# Reading a minibinder's interface with a phage protein

The starting design is a 68-residue minibinder that meets its target, a phage head morphogenesis domain-containing protein, mainly through two strands, its first helix and its loops.

Starting binder: MLKLTKEQAKKALKQAIKEGEEDGDDPDEEGVYMAEVPHPDFGGYLMFNIKKSLKKLKKELEKLEKED

Target: MDVLYGLTKDFVFKEAVAFLKGKRTLTSEEYKMLSDESRAKAFTVSGYTSLEVLQEFLDCLTKAAEEGTTKEQFREDMNRFLEEHGYEGINPWKCDNIFRTNMQTALNAGHYKSMTDETTMKLRPYWRYRTAGDGHVRESHAVMEGRVYRADDPIWDVWYPPNGFRCRCMVVSLSKKQVERMGLHVETEAPYDVDYSTGEILTKFPDKGFSNNPAKTVWKPDMTNISPELRKMFRERKQPEDGETK

Predicted structure:
Amino acid sequence: MDVLYGLTKDFVFKEAVAFLKGKRTLTSEEYKMLSDESRAKAFTVSGYTSLEVLQEFLDCLTKAAEEGTTKEQFREDMNRFLEEHGYEGINPWKCDNIFRTNMQTALNAGHYKSMTDETTMKLRPYWRYRTAGDGHVRESHAVMEGRVYRADDPIWDVWYPPNGFRCRCMVVSLSKKQVERMGLHVETEAPYDVDYSTGEILTKFPDKGFSNNPAKTVWKPDMTNISPELRKMFRERKQPEDGETK
Amino acid sequence: MLKLTKEQAKKALKQAIKEGEEDGDDPDEEGVYMAEVPHPDFGGYLMFNIKKSLKKLKKELEKLEKED
């Protein structure tokens, strides 16, 4: 167990934890004012306006990623905190959605960092899109099932999961030997439809708001779309470490 | 910290070994293998890379199987 435990800890969980710790808490109204790219570095839960409550949600998710606490423990911890602060306990379905969506996104982001490691890229230069495969996959994501692209293909700036709410899609890496042995076709074009009446090519995209790669985004909100009040708030809040580049 | 069950660890090792053998990898040379195991709490899969030689992977699997 220790060897496998150490392996998963070194590549996936450290980066997943870092991803969660790098998020900034915002109210839902503040969150809606961000571009899709900046939203990747923000955290909110609908129905709560207290930044203290929002931060506790994020801290409990981070604890789950770091310590492996269960979904049930997450719910118990959040309900205890909420009740101590005068709120009703959280709806179990909403709690489940918060946990699964954020944990899957963080794990995908951590996995992205692992797959883009120099040695891993050299040995496994092809990526394959995988859906959950359980018949509940959205048709818009099913178009990507099983498709193989080079790891450096720009499609991964658009289609790297999650690609919708509750998306369980994932990306796996493949060696050149695997691609050859399995007879896999390496794609170079995004999926599309053709409108037969016009001949127009209709490129397919993920669900609205999910056409970006959270693992690659940098916190850099478009200040032209942010109210003066929100802009002031960003200046006054402690920011995670986010390299200032020139 | 997230811990793999014994069965999840066996599944991950078997996946990595199968890949390396199918690719004809040198058993003494360190490779990078993909493992994927179901995780009920996430409603999905825990996925990770294993950087080890086939020889080391087989030793780990044998160790786990002896504990049965």

The binder's Met34 and Met47 rest against target His111 and Val172, while its first helix forms salt bridges with target Arg124 and Arg181. Binder Leu2 meets target Phe13, and binder Phe42 lies against target Met103 and Leu107.

Every structure and every effect on binding here comes from computation rather than experiment. Each round changes the baseline, the best binder so far.

## Leucine 2 to phenylalanine, methionine 34 to glutamate

How do a new ring and a new acid fare?

They outperform the start in silico and become the baseline. Phe2 keeps target Phe13 and adds Ala16, Ala65, Met103 and Leu107. Where methionine only packed, Glu34 hydrogen-bonds to target His111 and Ser173. Either change could explain the gain.

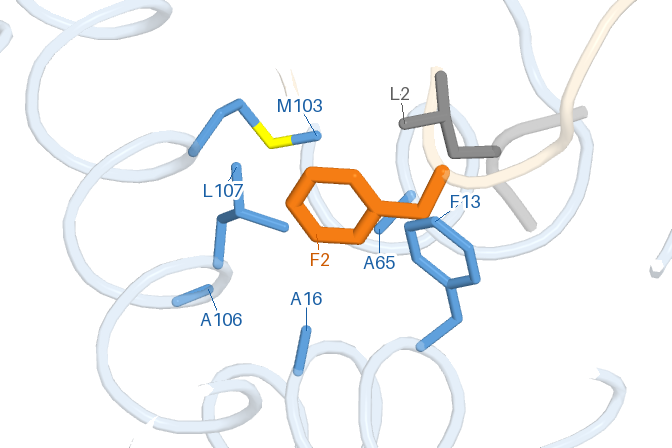
Leucine 2 to phenylalanine near target Phe13 and Met103, with the old side chain gray, the new orange and target residues blue. Here and below, any dashes link polar atoms that lie close in one sampled model; the discussion ignores those that don't recur across predictions.

## Tyrosine 33 to phenylalanine, phenylalanine 48 to tyrosine

Does trading these aromatics matter?

The trade is predicted to be damaging. Position 33 still grazes target Arg124, while position 48 keeps target Phe13 but exchanges Val12 for Phe11. A hydroxyl may suit this nonpolar patch poorly.

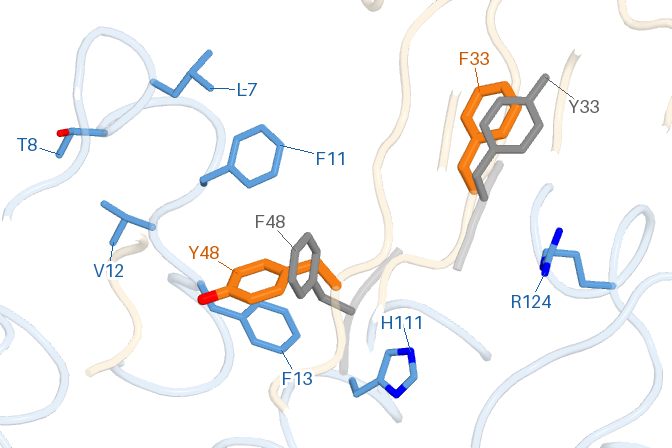
Tyrosine 33 to phenylalanine and phenylalanine 48 to tyrosine, with target Arg124 and Phe13.

## Methionine 47 to arginine, phenylalanine 48 to arginine

What do adjacent arginines do?

They underperform severely in silico. The old residues covered target His111, Met170, Val172, Val12 and Phe13. Charges probably clash with this largely nonpolar surface, though the variant cannot be placed reliably.

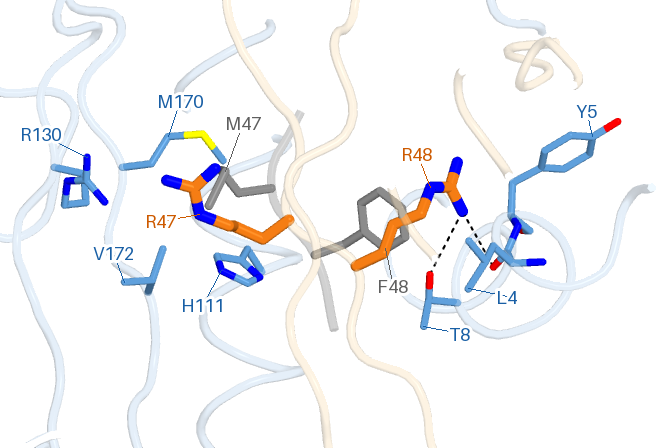
Methionine 47 and phenylalanine 48 to arginine, with target Thr8 and Met170.

## Valine 32 to glutamine, methionine 47 to histidine

Do more polar strands help?

This pair underperforms in silico. Gln32 adds a hydrogen bond to target Thr120, and His47 gains one to target Asn108 but leaves Val172. Binder Asn49 also loses its bond to target Ser114, so the losses may outweigh the gains.

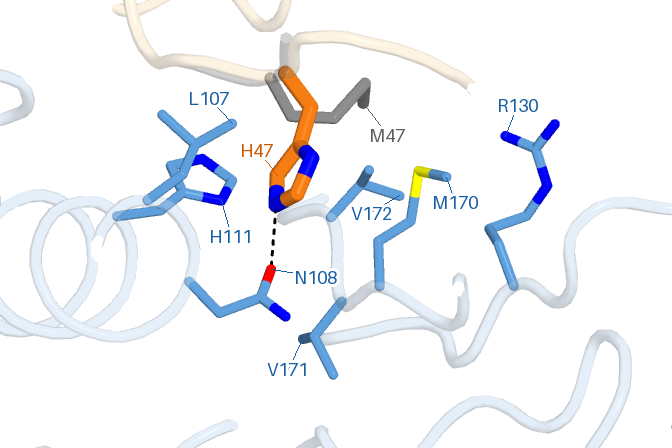
Methionine 47 to histidine, near target Asn108 and His111.

## Phenylalanine 2 to leucine, phenylalanine 48 to proline

Can both rings be replaced?

Replacing them is predicted to be highly damaging. No dependable arrangement emerges to follow their contacts around target Phe13. Since the start accommodates Leu2, suspicion falls on proline, which tends to disrupt strands.

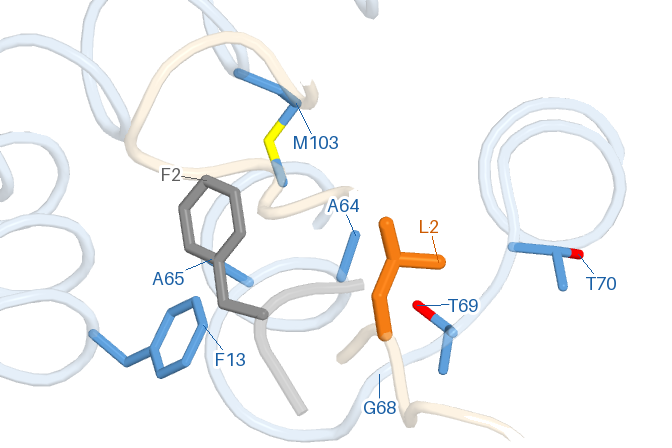
Phenylalanine 2 to leucine, overlaid on the earlier pose near target Phe13.

## Threonine 5 to serine, glutamate 34 to phenylalanine, methionine 47 to glycine

What happens when bulk shifts between the strands?

The design underperforms in silico. Phe34 covers target His111, Met170 and Val172, which Gly47 largely vacates, but forfeits glutamate's hydrogen bonds, a plausible cost. Ser5 loses only faint contacts.

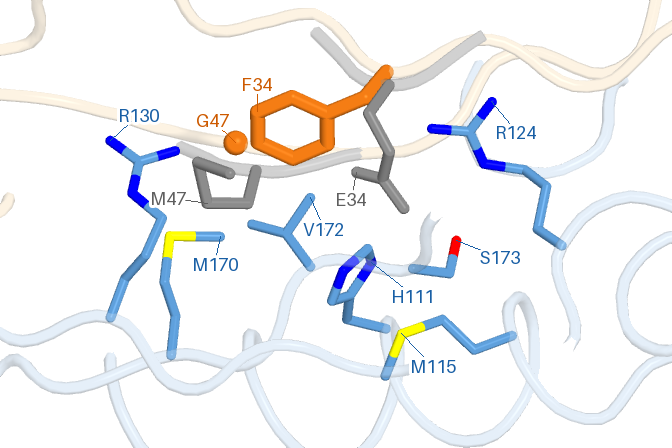
Glutamate 34 to phenylalanine and methionine 47 to glycine, near target His111 and Met170.

## Valine 32 to serine, phenylalanine 42 to tyrosine, lysine 51 to serine

How do three new hydroxyls fare?

Together they are predicted to be damaging. Ser32 adds a hydrogen bond to target Thr120, and Tyr42 keeps phenylalanine's partners. Ser51 loses the salt bridge to target Asp117, perhaps the main cost.

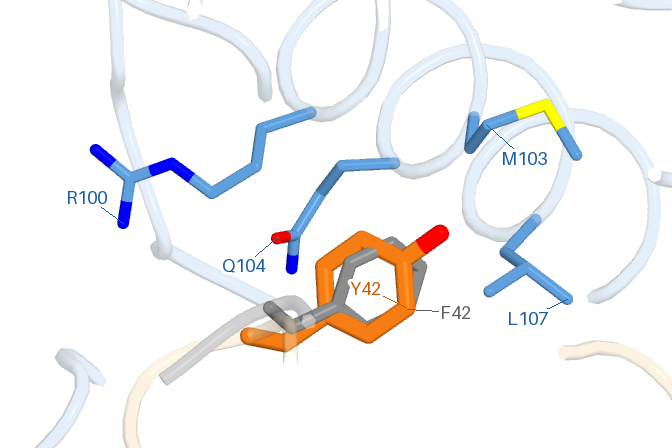
Phenylalanine 42 to tyrosine, beside target Met103 and Leu107.

## Glycine 44 to methionine, tyrosine 45 to proline, asparagine 49 to glutamate

What comes of reworking this loop and strand?

The combination is predicted to be advantageous and becomes the baseline. Met44 reaches target Gln104 where glycine had no lasting contact, and Pro45 sits more firmly on target Met170. Glu49 keeps the hydrogen bond to target Ser114 and adds one to His111. All three may contribute.

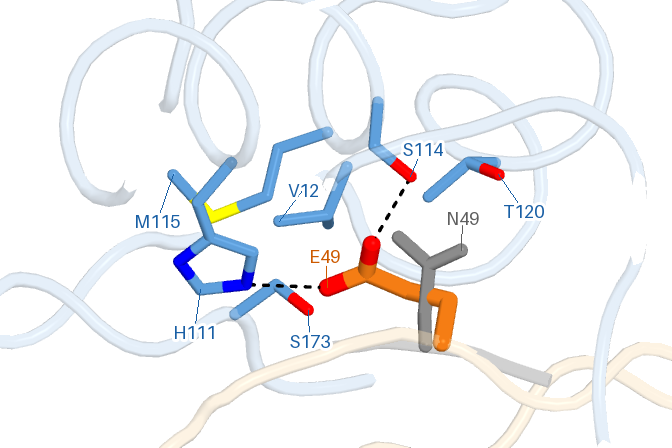
Asparagine 49 to glutamate, near target His111 and Ser114.

## Phenylalanine 2 to isoleucine, phenylalanine 42 to serine

Will smaller loop residues serve?

In silico they underperform by a wide margin, leaving the binder's placement uncertain. Phe2 lay against target Phe13 and Ala65, and Phe42 against target Phe99, Met103 and Leu107. One or both rings probably act as anchors.

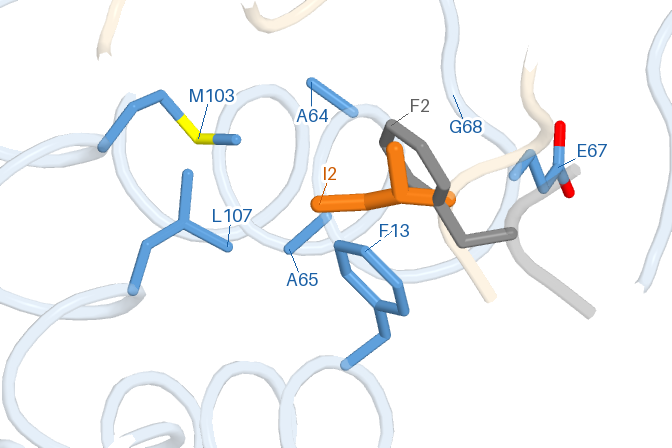
Phenylalanine 2 to isoleucine, overlaid on the earlier pose near target Phe13 and Ala65.

## Methionine 47 to alanine, lysine 52 to methionine

What if one methionine goes and another arrives?

The result outperforms in silico and is carried forward. Ala47 only brushes target His111 and Met170, but Met52 settles on target Leu7, which lysine merely skimmed. Binder Glu34 also gains contact with target Ser173, suggesting that alanine may let neighbours fit better.

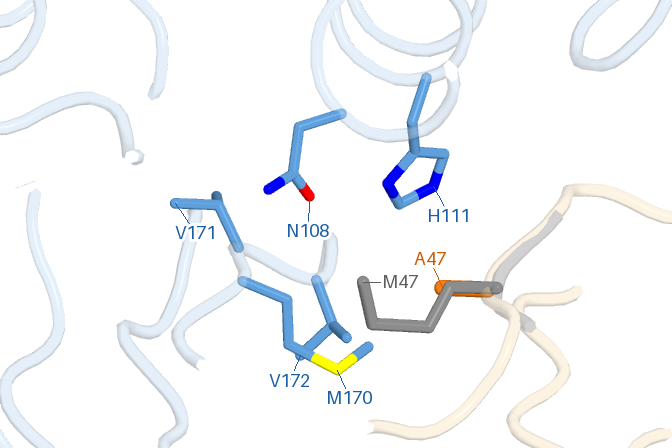
Methionine 47 to alanine, near target His111 and Met170.

## Methionine 44 to asparagine, proline 45 to glutamine, glutamate 49 to histidine

How do two amides and a histidine compare?

They are predicted to be damaging. Asn44 loses target Gln104, while Gln45 keeps target Met170. His49 hydrogen-bonds to target Ser114 and Ser173 but no longer to His111, which may be the more valuable partner.

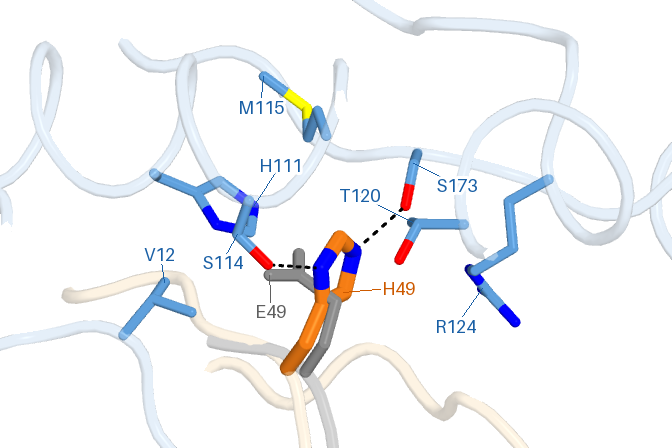
Glutamate 49 to histidine, near target His111, Ser114 and Ser173.

## Threonine 5 to lysine, tyrosine 33 to histidine

Do changes at the rim register?

These underperform in silico. Lys5 gains a faint contact with target Asp2, and position 33 still grazes target Arg124, which explains little. Elsewhere, binder Asp25 loses its salt bridge to target Lys177.

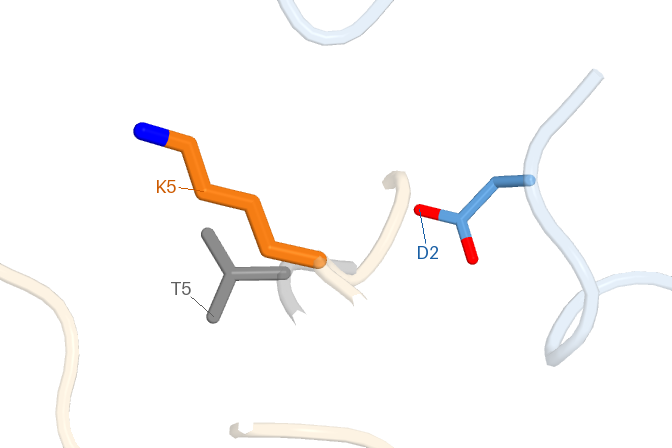
Threonine 5 to lysine, beside target Asp2.

## Glutamate 34 to phenylalanine, methionine 44 to glutamate

Can an acid move from strand to loop?

The move is predicted to be damaging. Glu44 retains methionine's contacts with target Gln104 and Arg168. Phe34 keeps target Val172 but drops the hydrogen bonds to His111 and Ser173, the likelier cause.

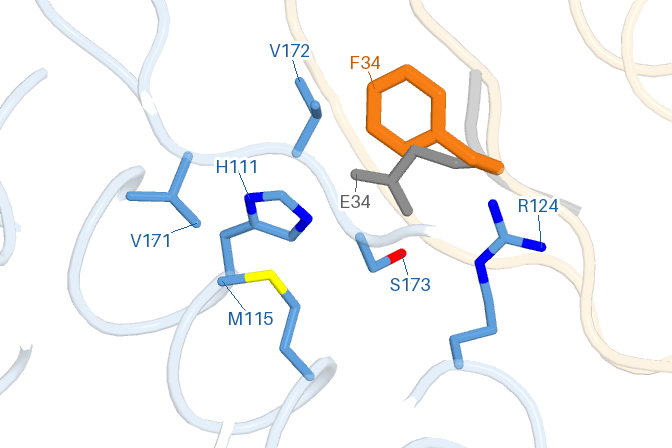
Glutamate 34 to phenylalanine, near target Val172 and Ser173.

## Methionine 44 to glutamate, glutamate 49 to isoleucine

What if the second strand gives up its acid instead?

This version underperforms in silico. Glu44 now loses target Gln104. Ile49 touches target Ser114 and Thr120, but nonpolar packing seems a poor substitute for glutamate's hydrogen bonds.

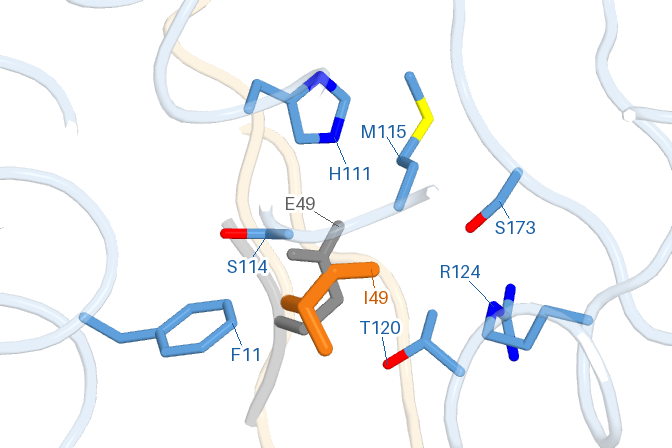
Glutamate 49 to isoleucine, near target Ser114 and Thr120.

## Leucine 4 to serine, aspartate 23 to leucine, phenylalanine 48 to valine

How do these scattered changes add up?

Their net effect is predicted to be damaging. Ser4 turns faint contacts into hydrogen bonds with target Asp2 and Leu4. However, Leu23 loses the salt bridge to target Arg181, and Val48 leaves target Val12 for Thr8. Either loss could matter.

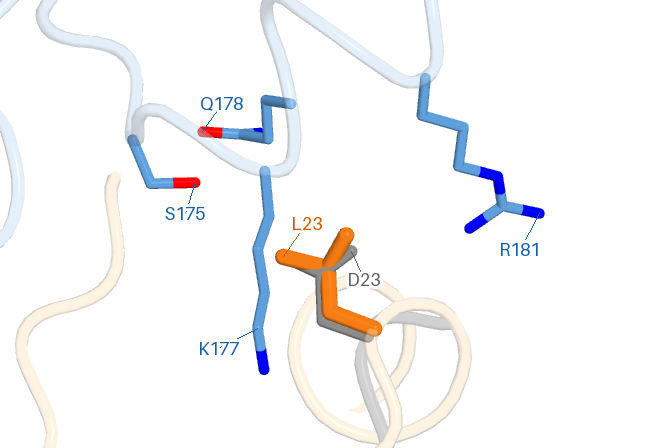
Aspartate 23 to leucine, near target Lys177 and Arg181.

## Alanine 9 to isoleucine, glutamate 22 to leucine

What does a more hydrophobic helix bring?

It is predicted to be tolerated, with no clear gain, so the baseline stays. Ile9 newly reaches target Leu4, while Leu22 still touches target Arg181 but loses the salt bridge. The effects may cancel.

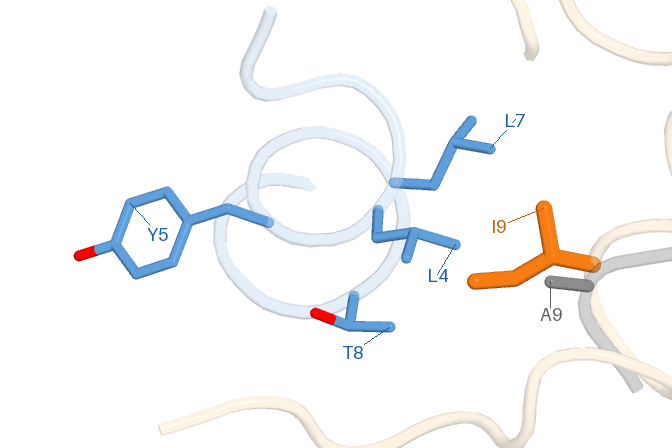
Alanine 9 to isoleucine, near target Leu4 and Leu7.

## Glutamate 34 to aspartate, isoleucine 50 to tryptophan

Do a shorter acid and a large ring fit?

They are predicted to be strongly damaging, and the binder shifts. Asp34 pairs with target Arg124 instead of His111 and Ser173, perhaps for lack of reach. Trp50 only skims target Leu7, where isoleucine sat closely.

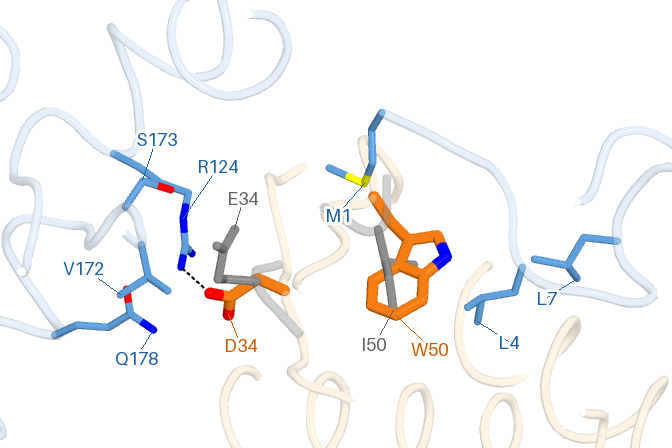
Glutamate 34 to aspartate and isoleucine 50 to tryptophan, with target Arg124 and Leu7.

## Glutamate 34 to phenylalanine, alanine 47 to glycine, glutamate 49 to proline

How do the strands take this trio?

The design underperforms heavily in silico. Gly47 gains a backbone hydrogen bond to target His111, but both glutamates' bonds give way to simple packing on target Val172 and Ser114. Glycine and proline may also weaken the strand.

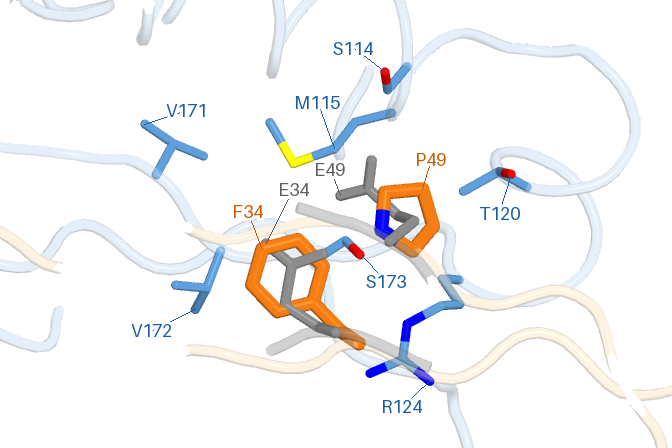
Glutamate 34 to phenylalanine and glutamate 49 to proline, near target Val172 and Ser114.

## What this target wants

The best design comes from round 10 and far outperforms the start in silico. It carries Phe2, Glu34, Met44, Pro45, Ala47, Glu49 and Met52.

Its sequence: MFKLTKEQAKKALKQAIKEGEEDGDDPDEEGVYEAEVPHPDFGMPLAFEIKMSLKKLKKELEKLEKED

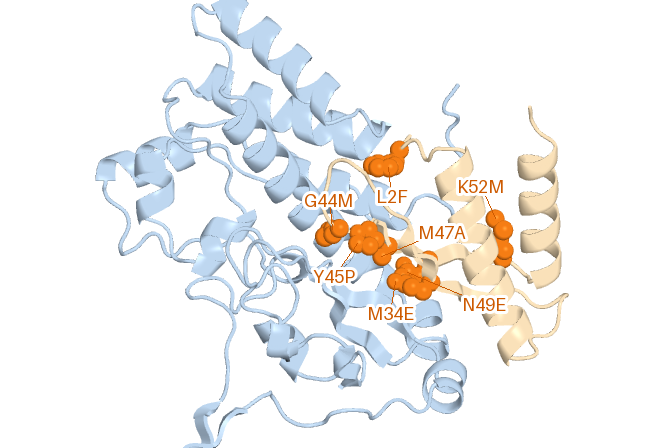
The final complex, with the target pale blue, the binder pale orange and changed side chains as orange spheres.

Because changes always come in groups, individual roles are inferred. The predictions favor glutamates at binder positions 34 and 49, hydrogen-bonding to target His111, Ser173 and Ser114. They favor phenylalanines at 2, 42 and 48, against target Phe13, Met103 and Val12 respectively.

Around these, they favor nonpolar side chains: Met44 and Pro45 in the loop, a small alanine at 47, and Ile50 and Met52 against target Leu7. Complementary charges complete the modelled interface, with binder acids at 19, 22, 23 and 25 facing target Arg124, Arg181 and Lys177, and binder Lys51 facing target Asp117.

The predictions disfavor removing the phenylalanine rings, replacing either central glutamate with a nonpolar residue, shortening Glu34 alongside added bulk at 50, and putting proline or paired arginines into the second strand.